# Substitutions in a minibinder against ribonuclease P protein

The target is the ribonuclease P protein component from *Moraxella*.

Target sequence: MTSPQSTPPFCFTKAQRLLSPNDFKRVFDNPVKKIHSEHLLLFVQTGMPEQTHARLGLAITKKKVKLAVMRNRLKRLTREQFRHTAPMLGVVDVVLIVKKNYTKETDLHGELTHIFEKLSTLFPVDNSQ

Starting binder, the first reference: PFEFVKSMNDDQTIEQMSLTFDLKQELRRQGGPENERIIAILREYMLAAFDMLLRIVAEEDNQ

Co-folded model of the target and the binder:
Amino acid sequence: MTSPQSTPPFCFTKAQRLLSPNDFKRVFDNPVKKIHSEHLLLFVQTGMPEQTHARLGLAITKKKVKLAVMRNRLKRLTREQFRHTAPMLGVVDVVLIVKKNYTKETDLHGELTHIFEKLSTLFPVDNSQ
Amino acid sequence: PFEFVKSMNDDQTIEQMSLTFDLKQELRRQGGPENERIIAILREYMLAAFDMLLRIVAEEDNQ
């Protein structure tokens, strides 16, 4: 088995799927946790009964983040952090939202690291006990 | 504290979603039938605000 790390960067896994409109609605109907940083907000809901892995949704508006390159950078960083966290993460649905506009100087990686570390601490992969 | 909900713009909507969550959690902690009624109202507001946000995101992706 060879490592895919040096192959094309197309890592489209179930962990990177955007939630459907109904799944987003379910997260916000009665979310179980809110995790935030200076610029970012994560709402957390438990996964569906048949669900076997965590899922990620992203809600980034042009009004909040005007430049497409900046929105795409956040999307990439978030998906990378989610993929890294997923092996340690329980079955949850999470939606990331930008609550405050950020700049090129904003440490988005640091904010995402904080959010996803707290997420996996609160919802660890063996939380069914 | 809910009299301002009707005047919110997009920036206020996201901030209010966060504050609404905090208020719901505190009312749940306190408990009681009056707080449960308020929680039901806040839940309806949260869903409406989020549905609006999702529509904006979907429309922007088509642009």

Nothing here is measured: every structure and every effect on binding is a computed prediction.

## Phe50→Leu/Val57→Ile

What does Phe50→Leu/Val57→Ile do to affinity for the target? It raises predicted affinity.

Leu50 covers the same target residues as the phenylalanine: Phe24, Lys25 and Phe28. Ile57, a carbon larger than valine, reaches beyond target Ala59 to Ile60 and Thr61, while binder Met46 loses target Phe43. The longer reach may explain the gain, though neither substitution is tested alone. This variant becomes the reference.

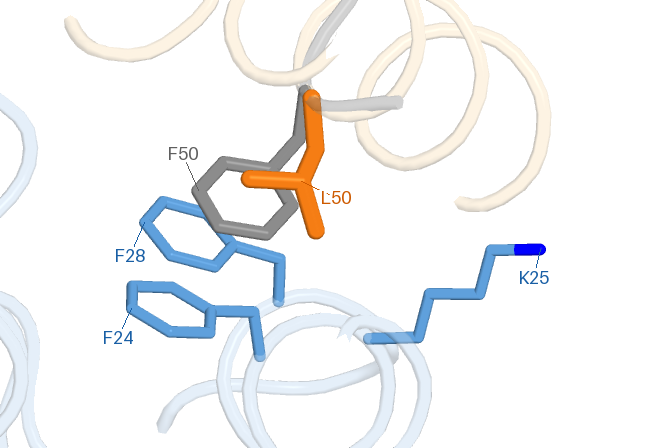
Phe50→Leu, with the old side chain gray, the new one orange and target Phe24, Lys25 and Phe28 blue. In every panel, a dashed line is a polar contact in that particular model; the discussion ignores those that don't recur across predictions.

## Met46→Ile/Ile56→Tyr

Is Met46→Ile/Ile56→Tyr affinity-enhancing, affinity-reducing or neutral? It is predicted to be strongly affinity-reducing.

In the reference, binder Met46 rests on target Phe28, and binder Ile56 on target Thr61. The variant cannot be placed reliably, so its contacts are unknown. Branching at 46 or a bulky ring at 56 may fit poorly. Neither is kept.

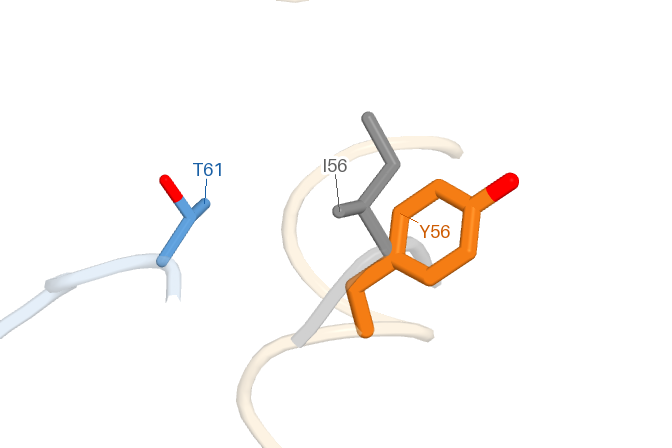
Ile56→Tyr beside target Thr61, overlaid on the reference pose.

## Leu50→Met/Asp61→Leu

If the reference acquires Leu50→Met/Asp61→Leu, which way does binding move? Sharply downward, according to the prediction.

Leu50 sits against the target helix bearing Phe24, Lys25 and Phe28, whereas binder Asp61 only grazes target Lys62. No dependable complex emerges. Methionine's flexibility could be costly, as could losing a negative charge near lysine. The reference stands.

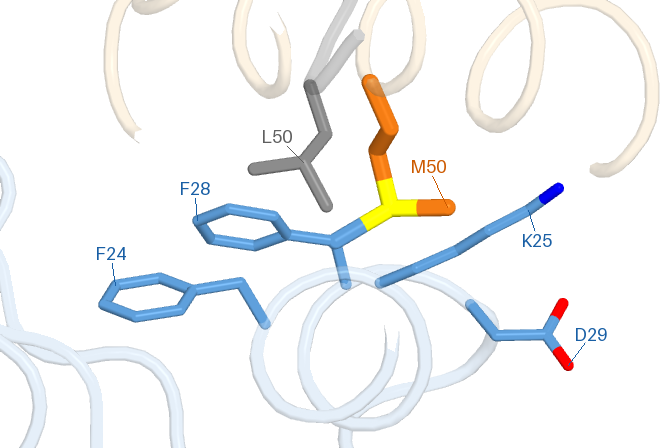
Leu50→Met with target Phe24, Lys25, Phe28 and Asp29.

## Ser18→Trp/Asp51→Glu

What does Ser18→Trp/Asp51→Glu do to the binder's affinity? It greatly lowers computed affinity.

Binder Ser18 hydrogen-bonds to target Lys34, and binder Asp51 forms a salt bridge with target Lys25. The new arrangement is uncertain, but glutamate preserves the charge, making the much larger tryptophan the likelier cause. Both are dropped.

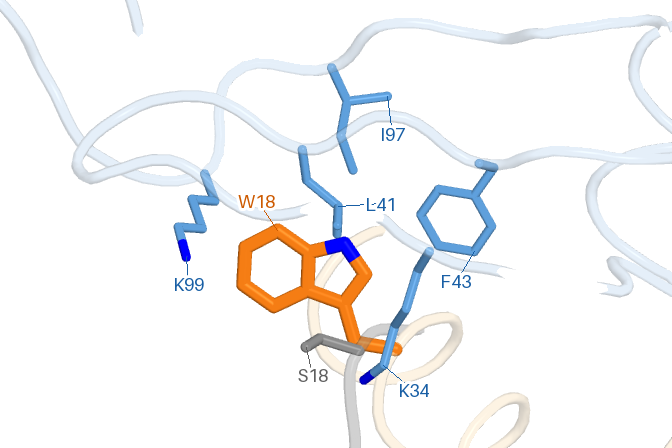
Ser18→Trp among target Lys34, Leu41, Phe43, Ile97 and Lys99.

## Asn9→Asp/Phe21→Asp/Lys24→Phe/Glu60→Asp

What is the verdict on Asn9→Asp/Phe21→Asp/Lys24→Phe/Glu60→Asp? Highly detrimental to predicted binding.

Binder Asn9 and Lys24 have little or no target contact. Phe21, however, lies across target Pro31 through Lys34 and Phe43, and Glu60 hydrogen-bonds to the target backbone at Lys62 and Lys63. Replacing the ring with a charge, or shortening the glutamate, plausibly disrupts these sites, but there is no trustworthy structure to check. The reference is unchanged.

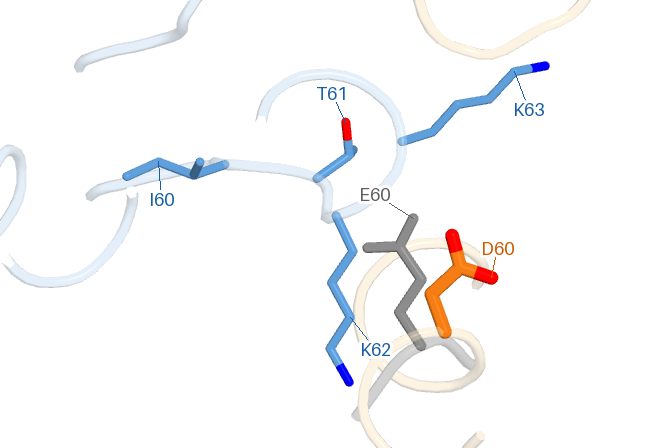
Glu60→Asp overlaid on the reference pose, beside target Ile60 through Lys63.

## Ser18→Trp/Met46→Trp

How does Ser18→Trp/Met46→Trp affect affinity? It reduces modelled affinity severely.

The largest side chain replaces both the serine bonded to target Lys34 and the methionine against target Phe28. Crowding is a reasonable guess, although the binder's position is unresolved. The pair is set aside.

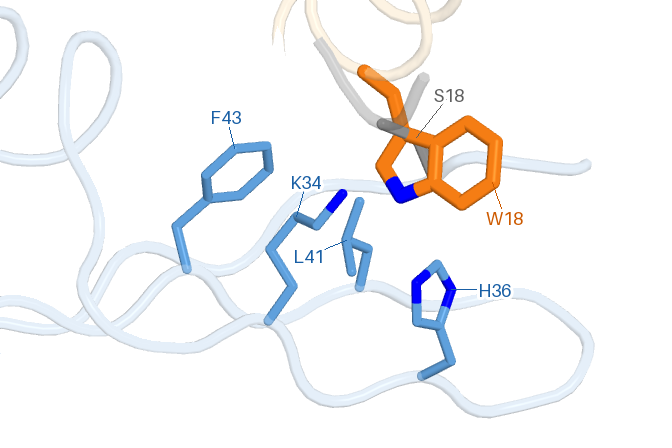
Ser18→Trp with target Lys34, His36, Leu41 and Phe43.

## Asp10→Thr/Glu60→Phe

Does Asp10→Thr/Glu60→Phe count as enhancing, reducing or neutral? Reducing, by a wide predicted margin.

Both binder acids engage a lysine-rich target loop, Asp10 hydrogen-bonding to its Thr61 and Glu60 to its backbone. The variant yields no reliable contacts, but removing these carboxylates probably sacrifices hydrogen bonding and charge complementarity. The reference stays.

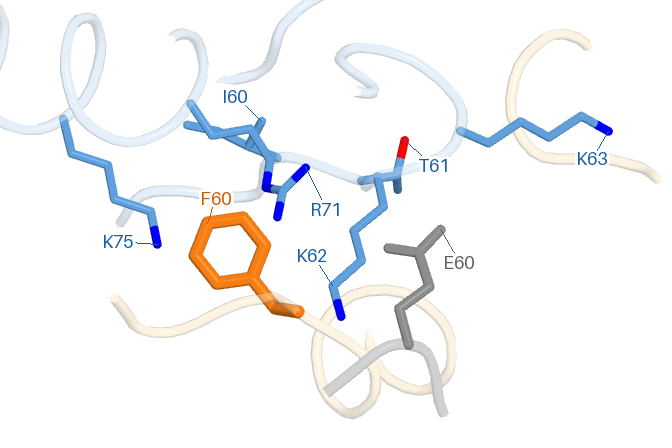
Glu60→Phe overlaid on the reference pose, near target Ile60 through Lys63, Arg71 and Lys75.

## Asp11→Ser/Phe21→Tyr/Gln25→Glu/Gln30→Glu

Where would binding go with Asp11→Ser/Phe21→Tyr/Gln25→Glu/Gln30→Glu? It is expected to move steeply upward.

Tyr21 retains most of the old ring's packing and adds hydrogen bonds to the target backbone at Val32 and Lys34. Ser11 replaces a salt bridge to target Lys64 with a hydrogen bond, and binder Asp10 takes over the bridge. Binder Ser18 gains a backbone hydrogen bond to target Lys34, binder Lys24 replaces Arg28 as the partner of target Asn30, and binder Met17 loses target Phe43.

Glu25 and Glu30 make no lasting contact, though their charge may suit this basic target. No single substitution can be credited, and all four enter the reference.

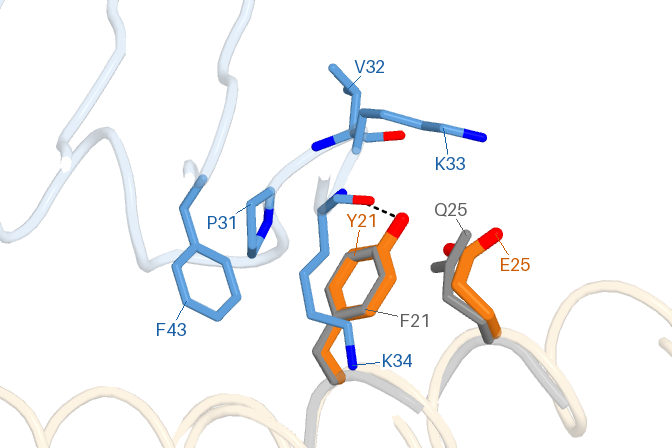
Phe21→Tyr/Gln25→Glu with target Pro31 through Lys34 and Phe43.

## Leu47→Gly/Ile57→Tyr

What happens to affinity with Leu47→Gly/Ile57→Tyr? Predicted affinity falls a long way.

Leu47 lies against target Lys25, Phe28 and Asp29, and Ile57 against target Ala59 through Thr61. Glycine removes a side chain and tends to destabilize helices, while tyrosine may be too large. Without a credible pose, these remain inferences. Neither substitution is retained.

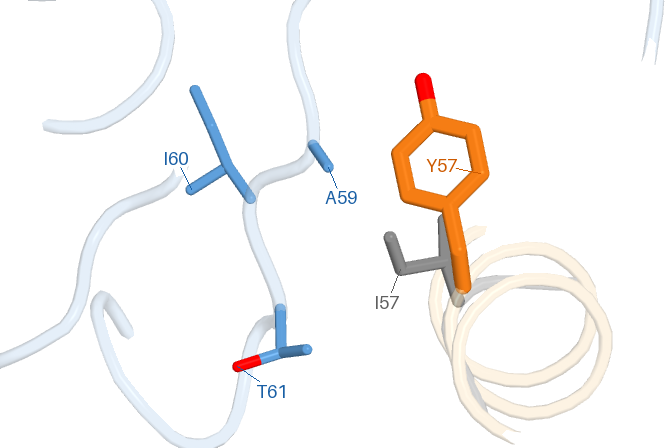
Ile57→Tyr overlaid on the reference pose, beside target Ala59, Ile60 and Thr61.

## Met52→Gln

And the verdict on Met52→Gln? Beneficial for computed binding.

Neither side chain touches the target consistently, so contacts do not explain the gain. A polar residue may simply suit a position outside the interface. Gln52 joins the reference.

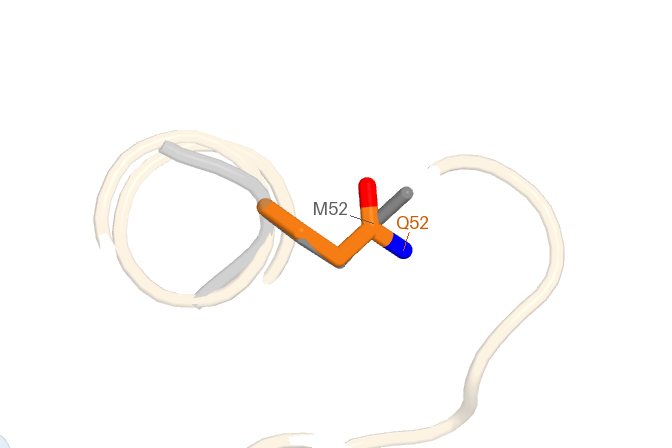
Met52→Gln, with no target residue near enough to draw.

## Asp10→Pro/Ile14→Val/Ser18→Thr/Tyr21→Gln

What does Asp10→Pro/Ile14→Val/Ser18→Thr/Tyr21→Gln do to affinity? It cuts predicted affinity drastically.

These positions line the binder's second helix: Asp10 meets target Thr61 and Lys64, Ile14 meets target Ile97 and Lys99, and Ser18 and Tyr21 share target Lys34. The variant has no convincing placement. Losing the acid and the aromatic ring could each contribute, and the reference holds.

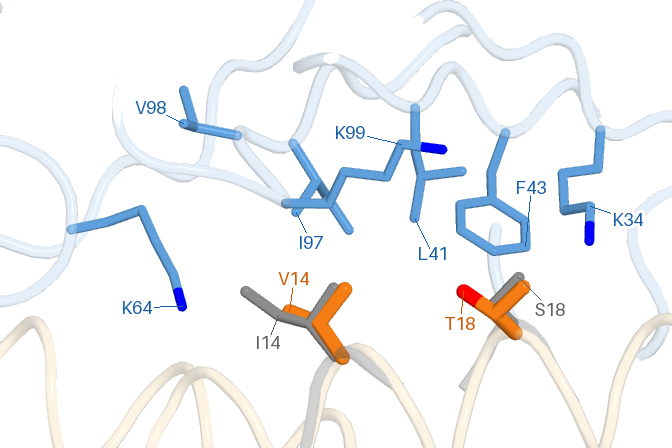
Ile14→Val/Ser18→Thr overlaid on the reference pose, near target Lys34, Phe43, Ile97 and Lys99.

## Asp51→Ser

Is Asp51→Ser affinity-enhancing, affinity-reducing or neutral? About neutral, as modelled.

The salt bridge to target Lys25 disappears, and serine forms nothing steady in its place. That bridge apparently adds little, as is common when water competes for the charges. The reference keeps Asp51.

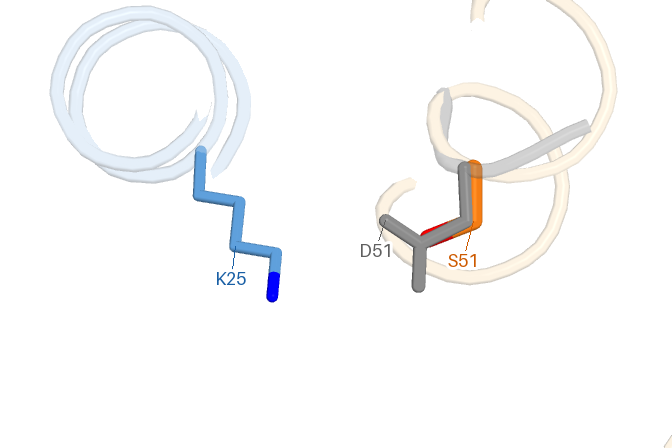
Asp51→Ser beside target Lys25.

## Leu53→His/Leu54→Val

If the reference takes on Leu53→His/Leu54→Val, which way does binding move? Far downward, in the prediction.

Leu53 brushes target Ala59, Thr61 and Ile97, whereas histidine makes no stable contact. Val54 keeps target Pro21 but exchanges Phe24 for Lys25. The binder shifts: its Asp10 and Ser11 lose their bonds to the target loop, while its Asn9, Met17 and Arg28 pick up contacts. Poorer hydrophobic packing may drive the shift. Both leucines stay.

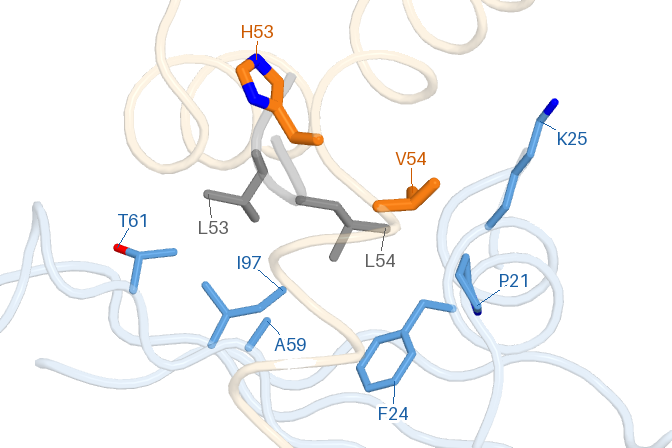
Leu53→His/Leu54→Val with target Pro21, Phe24, Lys25, Ala59, Thr61 and Ile97.

## Tyr21→Phe/Lys24→Leu

What does Tyr21→Phe/Lys24→Leu do to the binder's affinity? Nothing meaningful; predicted affinity holds steady.

Phe21 preserves the ring packing without tyrosine's hydrogen bonds, and Leu24 gives up bonds to target Asn30 and Pro31. Meanwhile, binder Arg28 bonds to target Asn30, and binder Glu25 forms a salt bridge with target Lys33. Either these compensate or the lost bonds matter little. The reference is retained.

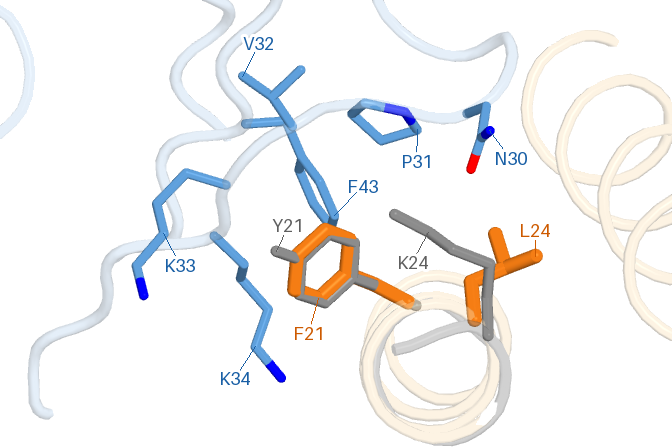
Tyr21→Phe/Lys24→Leu with target Asn30 through Lys34 and Phe43.

## Ile14→Val/Glu60→His

What is the verdict on Ile14→Val/Glu60→His? Very detrimental to modelled binding.

Val14 still touches target Ile97 and Lys99. His60 keeps the hydrogen bonds to target Lys62, but loses the packing on Thr61 and the bond to the Lys63 backbone. Binder Ile56 gains target Thr61, yet binder Asp10 and Ile57 lose target Lys64 and Ile60, respectively. A looser hold on this loop is the likely cost, though valine may contribute. Neither is adopted.

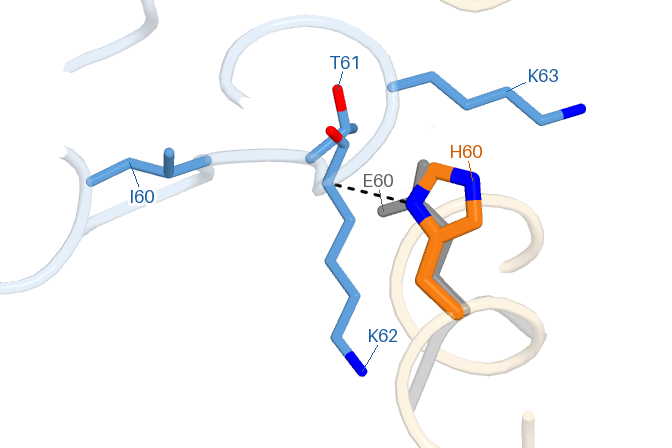
Glu60→His beside target Ile60 through Lys63.

## Lys24→Ile/Glu60→Trp

How does Lys24→Ile/Glu60→Trp change affinity? It greatly reduces expected affinity.

Ile24 loses the hydrogen bonds to target Asn30 and Pro31. Trp60 leans on target Lys62 and Arg71 without glutamate's bonds to the backbone. Binder Asp10, Ile56 and Ile57 change contacts as in the preceding variant, and Tyr21 loses its bond to target Val32. Since leucine at binder position 24 is tolerated alongside Phe21, suspicion falls mainly on tryptophan. The reference remains.

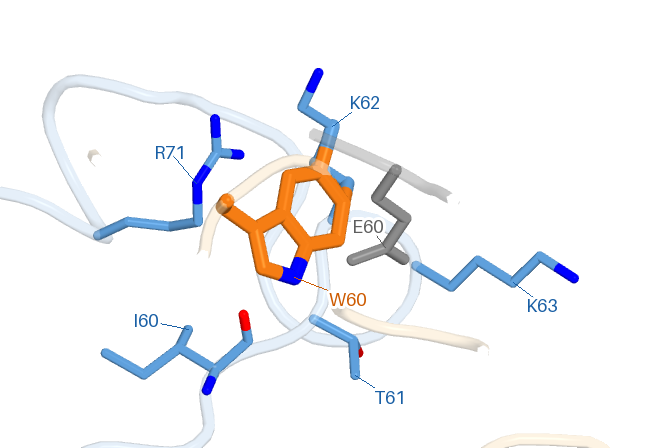
Glu60→Trp near target Ile60 through Lys63 and Arg71, with the old binder overlaid on the new pose.

## What this target wants from a binder

The best design overall carries Asp11→Ser/Phe21→Tyr/Gln25→Glu/Gln30→Glu/Phe50→Leu/Met52→Gln/Val57→Ile. Its predicted binding is far better than the start's, and its interface is modelled with confidence.

Final sequence: PFEFVKSMNDSQTIEQMSLTYDLKEELRREGGPENERIIAILREYMLAALDQLLRIIAEEDNQ

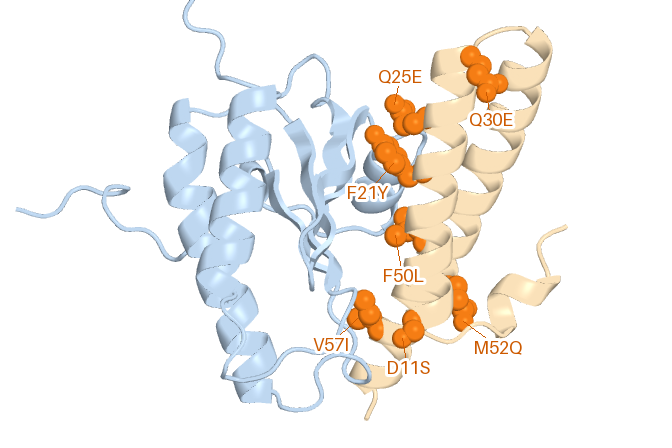
The final complex, with the target pale blue, the binder pale orange and side chains that differ from the start as orange spheres.

The predictions favor an aliphatic face on the binder's third helix. Met46, Leu47, Leu50 and Leu54 cover the target helix around Phe24 and Phe28, while binder Ile57 meets target Ala59 through Thr61, with binder Leu53 nearby.

On the second helix, they favor an aromatic ring at 21, either tyrosine or phenylalanine, and a small polar Ser18, both facing target Lys34. Binder Asp22 pairs with that same lysine, and binder Ile14 covers target Ile97. The target loop from Thr61 to Lys64 appears best served by acids at binder positions 10 and 60. Every variant replacing Glu60 fares much worse, even with aspartate, although each also carries other substitutions.

The salt bridge from binder Asp51 seems dispensable, and glutamine is preferred to methionine at 52. Judging from combined substitutions, the predictions disfavor bulky rings at binder positions 18, 46, 56 and 57, smaller or polar replacements for the interface leucines, and loss of the ring at 21.